Minibinder design against a DUF961 domain-containing protein

The target is a DUF961 domain-containing protein from Eubacteriales, possibly a single domain of it. The site lies mostly on strands and adjoining loops, where aromatic and aliphatic side chains sit among lysines and arginines.

Target sequence: MSKLVGFRRFTSKKNGKDYCVAEVVTPFNQRELNAGAVGSKTEQVFMPENQYDLLKTSDIGKELQFDYELSGGRAYLVNVTVK

Starting minibinder, 73 residues: QNFIINREMAEGIISTLRELRRRGRIDEFIAVYQYFSPRAEEAAAQNPNPPPLLIEAIEEMRREWRELIRDIQ

Predicted starting complex, target first:
């Protein structure tokens, strides 16, 4: 379960390409908690190119669902759903 | 499906990520990481005693990910 806490767009100086990154928090799993983790871990997820305009300010705090699809033997994040 | 990792596969994934980052293959790096990292995490979460190799692979992938994000901004 990943909760949206922010998102940002930027153009990479390395390749000139635009990206959209979702900033999410996910609860530590039980093994991580047993090892002394506290709170939630943070993760950065690159949005599919056709969904750069999906996230809105009103979506902060909502859960995101990530769907992957195989294409040419590779998996791609192909869809994000705001729950 | 259960994700099972052995040493050869773990080393192959990590070396692939490092090479893609070194060569500036940003989109390919993102695709590889966003495929393997969640599957490895799920496998570790489903196993009461995850193999140390699996935990090491998760940690190394996360380190390469942080380096990529730093590099491309």
């Amino acid at each position: 379960m990943s909760k949206l806490v922010g998102f940002r767009r930027f153009t990479s100086k390395k390749n000139g390409k635009d990206y959209c990154v979702a900033e999410v928090v996910t609860p530590f799993n039980q093994r991580e908690l047993n090892a002394g983790a506290v709170g939630s871990k943070t993760e950065q997820v690159f949005m599919p190119e056709n969904q750069y305009d999906l996230l809105k300010t009103s979506d902060i705090g909502k859960e995101l669902q990530f769907d992957y699809e195989l294409s040419g033997g590779r998996a791609y994040l192909v869809n994000v759903t705001v729950k | 499906q259960n994700f099972i990792i052995n040493r050869e596969m773990a080393e192959g994934i990590i070396s692939t990520l490092r090479e893609l980052r070194r060569r500036g293959r940003i989109d390919e790096f993102i695709a590889v990481y966003q495929y393997f990292s969640p599957r490895a995490e799920e496998a570790a979460a489903q196993n009461p005693n995850p193999p140390p190799l699996l935990i090491e692979a998760i940690e190394e992938m996360r380190r390469e990910w942080r380096e990529l994000i730093r590099d491309i901004q």

All structures and binding effects described here are computed, and none is measured. The binder meets the target mainly through its second and third helices. Each candidate is made from the working design, the best so far, and compared with it. Residues belong to the binder unless identified as the target's.

1. E28A/E60A leaves predicted binding essentially unchanged. On helix 2, both E28 and A28 only graze target R74, while position 60 on helix 3 has no lasting contact. Neither glutamate appears important to the interface, and the starting sequence remains the working design.

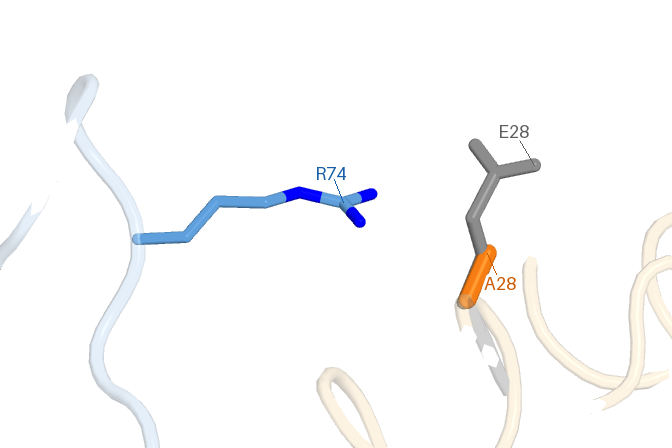
E28A beside target R74, with the old side chain in gray, the new one in orange and the target in blue. Here and below, any dashes link polar atoms that lie close in one sampled model; only those that persist from model to model count as bonds in the text.

2. Q34N/Y35E/Q73I reduces predicted binding. On helix 2, Q34 hydrogen-bonds to the backbone of target F46, whereas the shorter N34 bonds to that of target A75. E35 trades tyrosine's packing on target L70 and A75 for a salt bridge with target R74, and the terminal I73 loses a hydrogen bond to target R8. The binder shifts, separating I30 from target Y19 and E41 from target K41, which may outweigh the gains.

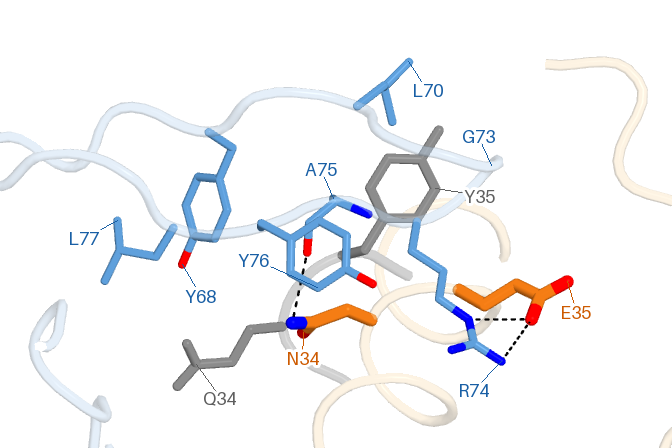
Q34N/Y35E with target Y68, L70, R74 and A75.

3. Y35A/I55Y/I72E is predicted to be severely damaging. No reliable bound arrangement emerges, so only the old contacts offer clues. Y35 rests on target L70 and A75; on helix 3, I55 meets target R31 and I72 meets target F10 and F46. A charge against those two rings is a plausible cause.

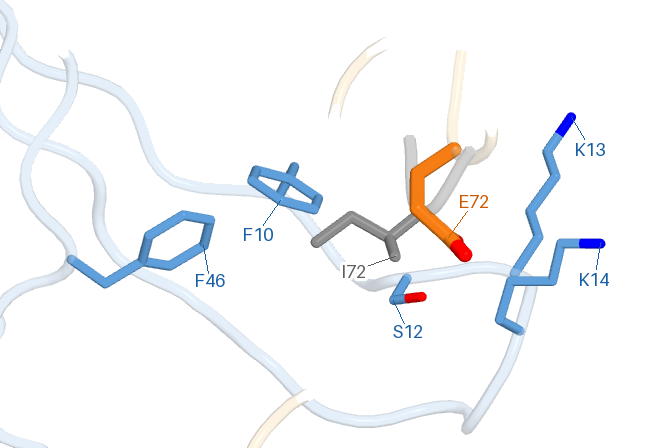
I72E, overlaid on the earlier pose, near target F10, S12 and F46.

4. With D27N/A31L/Q34M, computed binding goes down sharply, and the binder's placement becomes uncertain. These helix 2 replacements remove the charge that pairs D27 with target K17, enlarge A31 against target Y76, and take away the amide that bonds to the backbone of target F46. Any of them could contribute.

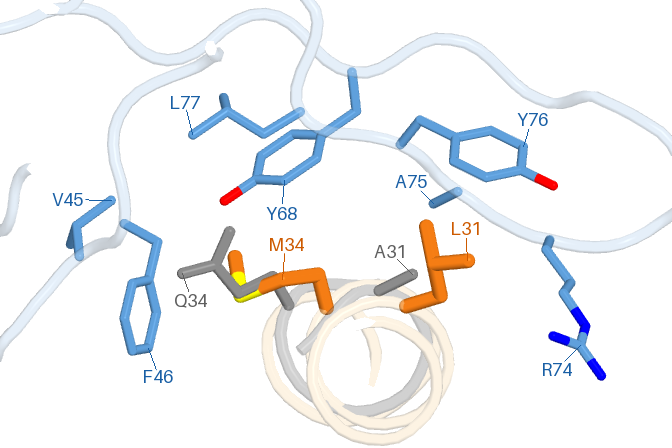
A31L/Q34M among target F46, Y68 and Y76.

5. Y35A/R39L/D71E is predicted to be tolerated, with no clear gain, and is not kept. A35 gives up target L70 but lies against target R74 and A75, suggesting that the ring is dispensable. R39 on helix 2 has only a marginal contact with target Y68 to lose, and either acid at 71 on helix 3 merely brushes target K14.

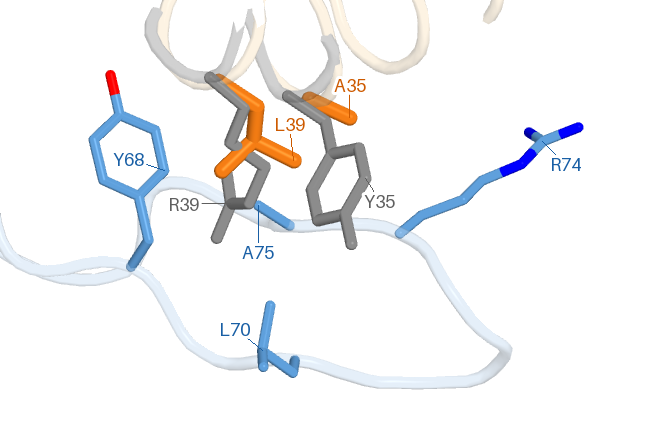
Y35A/R39L alongside target Y68, L70, R74 and A75.

6. D27Q/Q34N greatly reduces predicted binding and yields no dependable complex. Glutamine cannot reproduce the salt bridge from D27 to target K17, and asparagine may be too short to reach the backbone of target F46. Polarity alone seems insufficient for this pair of positions.

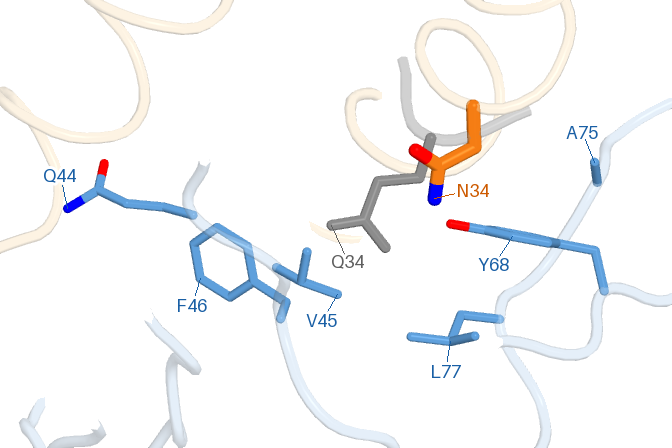
Q34N near target F46, Y68 and A75.

7. Under D27N/I30W/Y35E, the modelled interface deteriorates badly, leaving no trustworthy new contacts. The charge facing target K17 is again removed, and Y35 exchanges its packing ring for an acid. Tryptophan may also be too bulky for the place I30 occupies against target Y19 and F46.

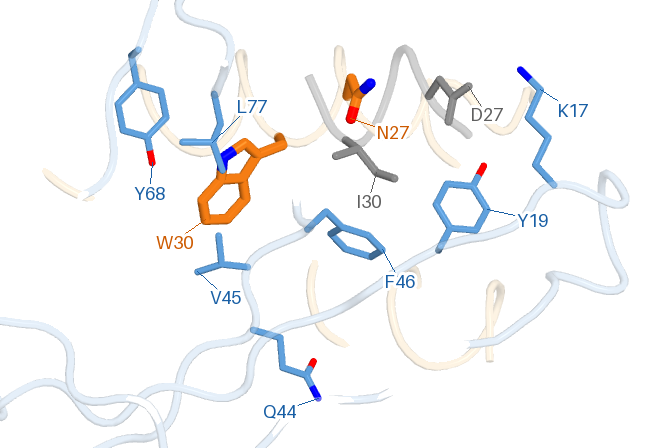
D27N/I30W with target K17, Y19 and F46.

8. I30L/P50E/D71Q sends computed binding far down, with no well-defined docking. Leucine's different branching may fit target Y19 and F46 poorly, and replacing P50, which leans on target R31, may loosen a binder loop. D71 hardly reaches target K14, making it a less obvious suspect.

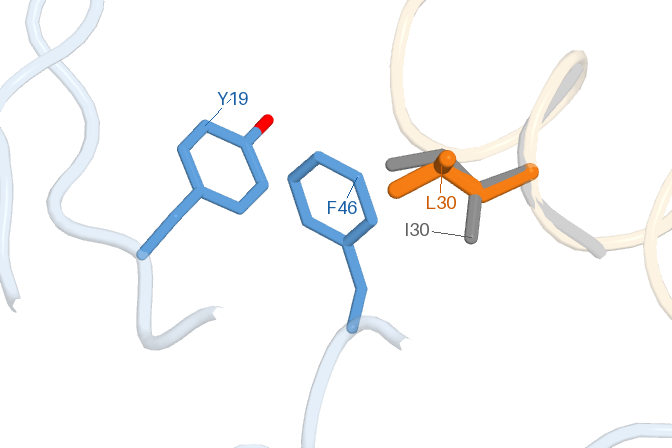
I30L next to target Y19 and F46.

9. For I26V/D71E, predicted binding is reduced. I26 on helix 2 contacts the target loop at K14 and N15, while the smaller valine meets target Y19 instead. E71 now packs against target K14. Since D71E is tolerated in candidate 5, the shortened side chain at 26 is the likelier cause.

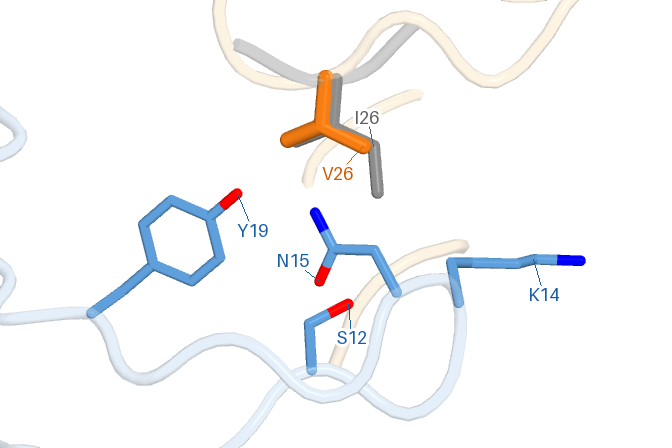
I26V amid target K14, N15 and Y19.

10. D27P/I72Q is predicted to be highly damaging, and the binder cannot be placed reliably. Proline offers neither the salt bridge to target K17 nor the hydrogen bond to target Y19, and may disturb helix 2. Glutamine puts a polar group where I72 covers target F10 and F46.

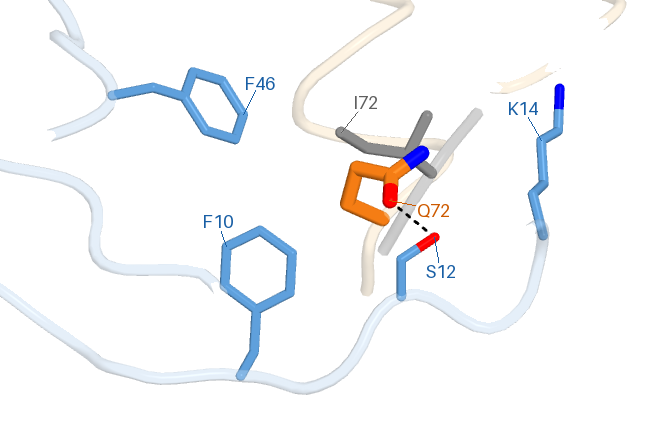
I72Q beside target F10, S12, K14 and F46.

11. With D27I/R62Y/I72H, predicted binding is greatly reduced and the bound geometry is unresolved. The charges that pair D27 with target K17 and R62, on helix 3, with target E43 both disappear. Histidine is probably also a poor substitute for isoleucine against target F10 and F46.

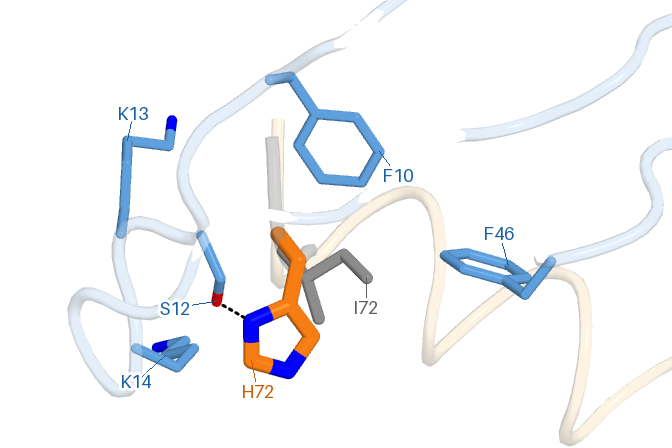
I72H near target F10, S12 and F46.

12. Q34E/F36Y/W65Q greatly improves predicted binding and becomes the working design. E34 bonds to the backbone of target L77 instead of F46, and lies against target Y76 and L77. On helix 3, Q65 preserves tryptophan's hydrogen bond to the target Q44 backbone and its packing on target F46. Position 36 on helix 2 has no stable contact before or after. Elsewhere, P38 gains target Y68 and L68 gains target F46. Less bulk at 65 may let the helices settle better, but no replacement is isolated.

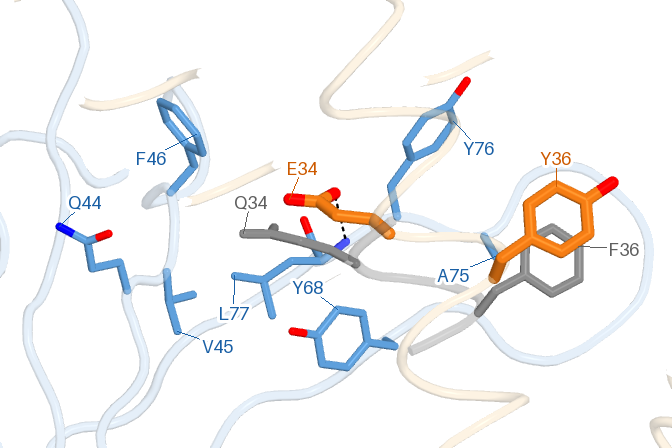
Q34E/F36Y with target F46, Y68, Y76 and L77.

13. D27N/Y35F/Q65M brings computed binding down. N27 keeps the hydrogen bond to target Y19 but loses the salt bridge with target K17. M65 still contacts target F46 but no longer bonds to the backbone of target Q44. Closer packing of F35 on target A75 apparently cannot offset these polar losses.

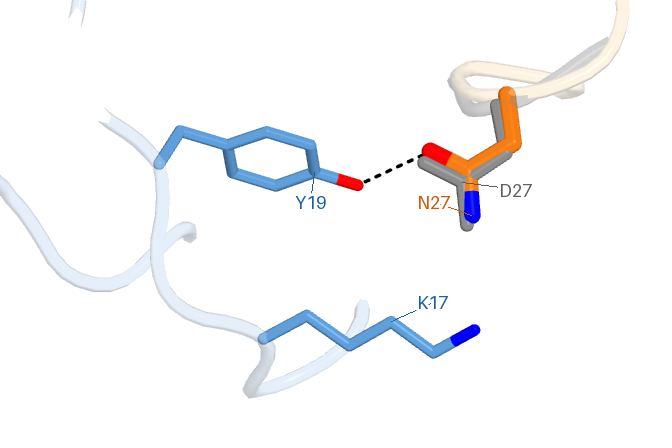
D27N facing target K17 and Y19.

14. After D27W/A31W/I72Q, the modelled interface deteriorates severely, with no credible binding mode. Large rings replace the acid paired with target K17 and the methyl against target Y76, while an amide replaces the isoleucine on target F10, K14 and F46. Crowding and mismatched polarity are both plausible.

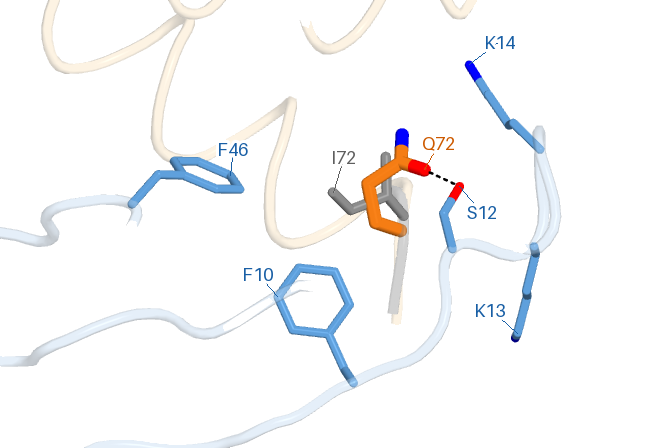
I72Q among target F10, K14 and F46.

15. E34Q/R39L/E67L is predicted to be advantageous and is carried forward. The restored Q34 bonds to the backbones of target F46 and L77, and packs against target Y68 and L77. An amide can both donate and accept hydrogen bonds, which may suit this spot and suggests that candidate 12's gain does not depend on E34. L39 loses arginine's bond to the target L70 backbone, position 67 on helix 3 stays out of steady contact, and I72 adds a backbone hydrogen bond with target K13.

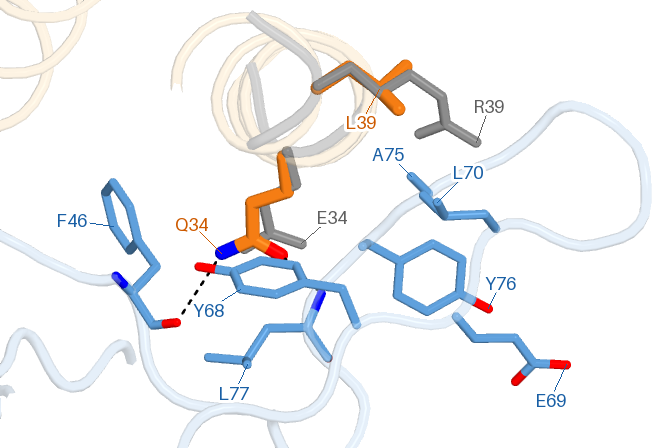
E34Q/R39L near target F46, Y68, L70 and L77.

16. With T16A/Y35A, computed binding goes up, and both replacements enter the working design. Position 16 on helix 1 has no persistent contact either way. A35 gives up packing on target G73 and A75, but keeps its contact with target R74 and its backbone hydrogen bond with target A75. Y36 and L39 now close on target R74, with Y36 also hydrogen-bonding to it, while Q34 loses its bond to target L77. Removing the ring may make room for these neighbours, although T16A could contribute. Candidate 5, which includes Y35A without a gain, lacks Y36.

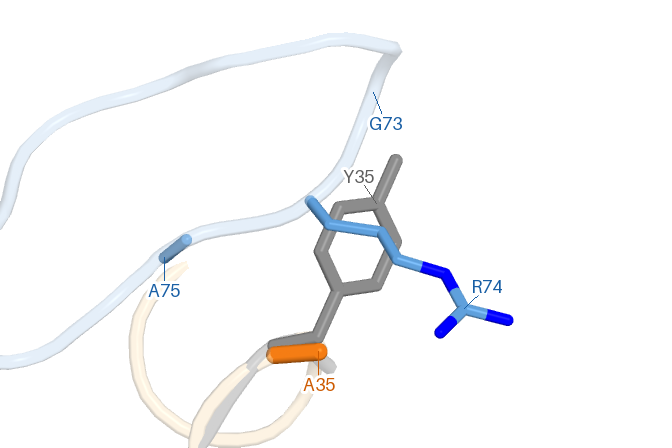
Y35A beside target G73, R74 and A75.

17. L39Y/E41H/Q73Y strongly reduces predicted binding. Y39 contacts target L70 in place of R74 and A75, and Y36 also stops packing on target R74. H41 on helix 2 forfeits the salt bridge with target K41, while Y73 rests on target R8 and F10 without the hydrogen bond to that arginine. These losses may add up.

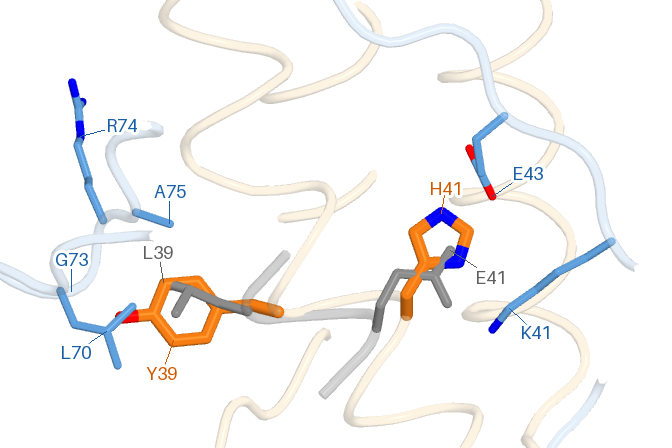
L39Y/E41H with target K41, E43, L70 and R74.

18. P38V/P50Y is predicted to be damaging. V38 on helix 2 retains target Y68 and adds target A75, but Y50 loses proline's contact with target R31. Y36 also loses both its packing and its hydrogen bond with target R74. Either proline may help set the binder's local shape.

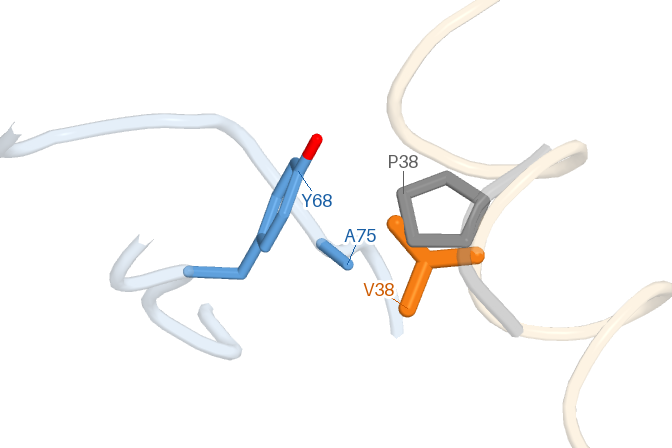
P38V next to target Y68 and A75.

The best design overall is candidate 16, which carries T16A/Y35A/F36Y/R39L/W65Q/E67L relative to the start. Its predicted binding is greatly improved, and its interface is modelled with confidence.

Final sequence: QNFIINREMAEGIISALRELRRRGRIDEFIAVYQAYSPLAEEAAAQNPNPPPLLIEAIEEMRREQRLLIRDIQ

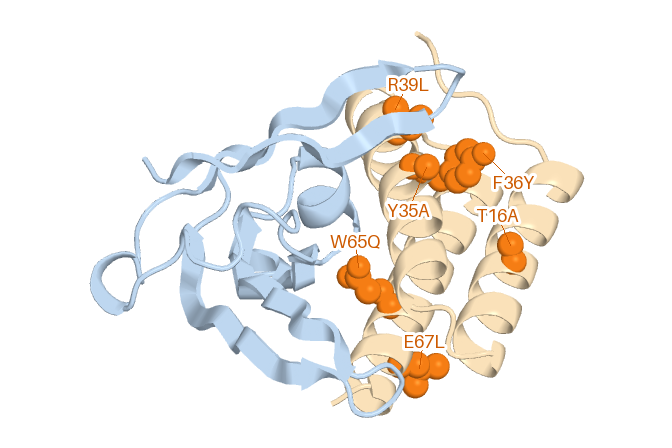
The final complex, with the target in pale blue, the binder in pale orange and side chains that differ from the start as orange spheres.

The predictions favor aliphatic side chains over the target's aromatic patch: I26 and I30 on target Y19, and I30, L68, I69 and I72 around target F46, with I72 also covering target F10. Around these they favor complementary charges, with D27, E41 and R62 facing target K17, E43's neighbour K41, and E43 itself, respectively. Glutamines at 34 and 65 suit the exposed target backbone, and Q73 bonds to target R8. Near target R74, the preferred combination is a small A35 with Y36 and L39, while P38 and P50 rest on target Y68 and R31.

The predictions disfavor removing the acid at 27, placing polar residues at 72, shortening 26 or 34, reshaping I30, and replacing P38 and P50 together. All of these are tested alongside other replacements, so each position's share remains an inference.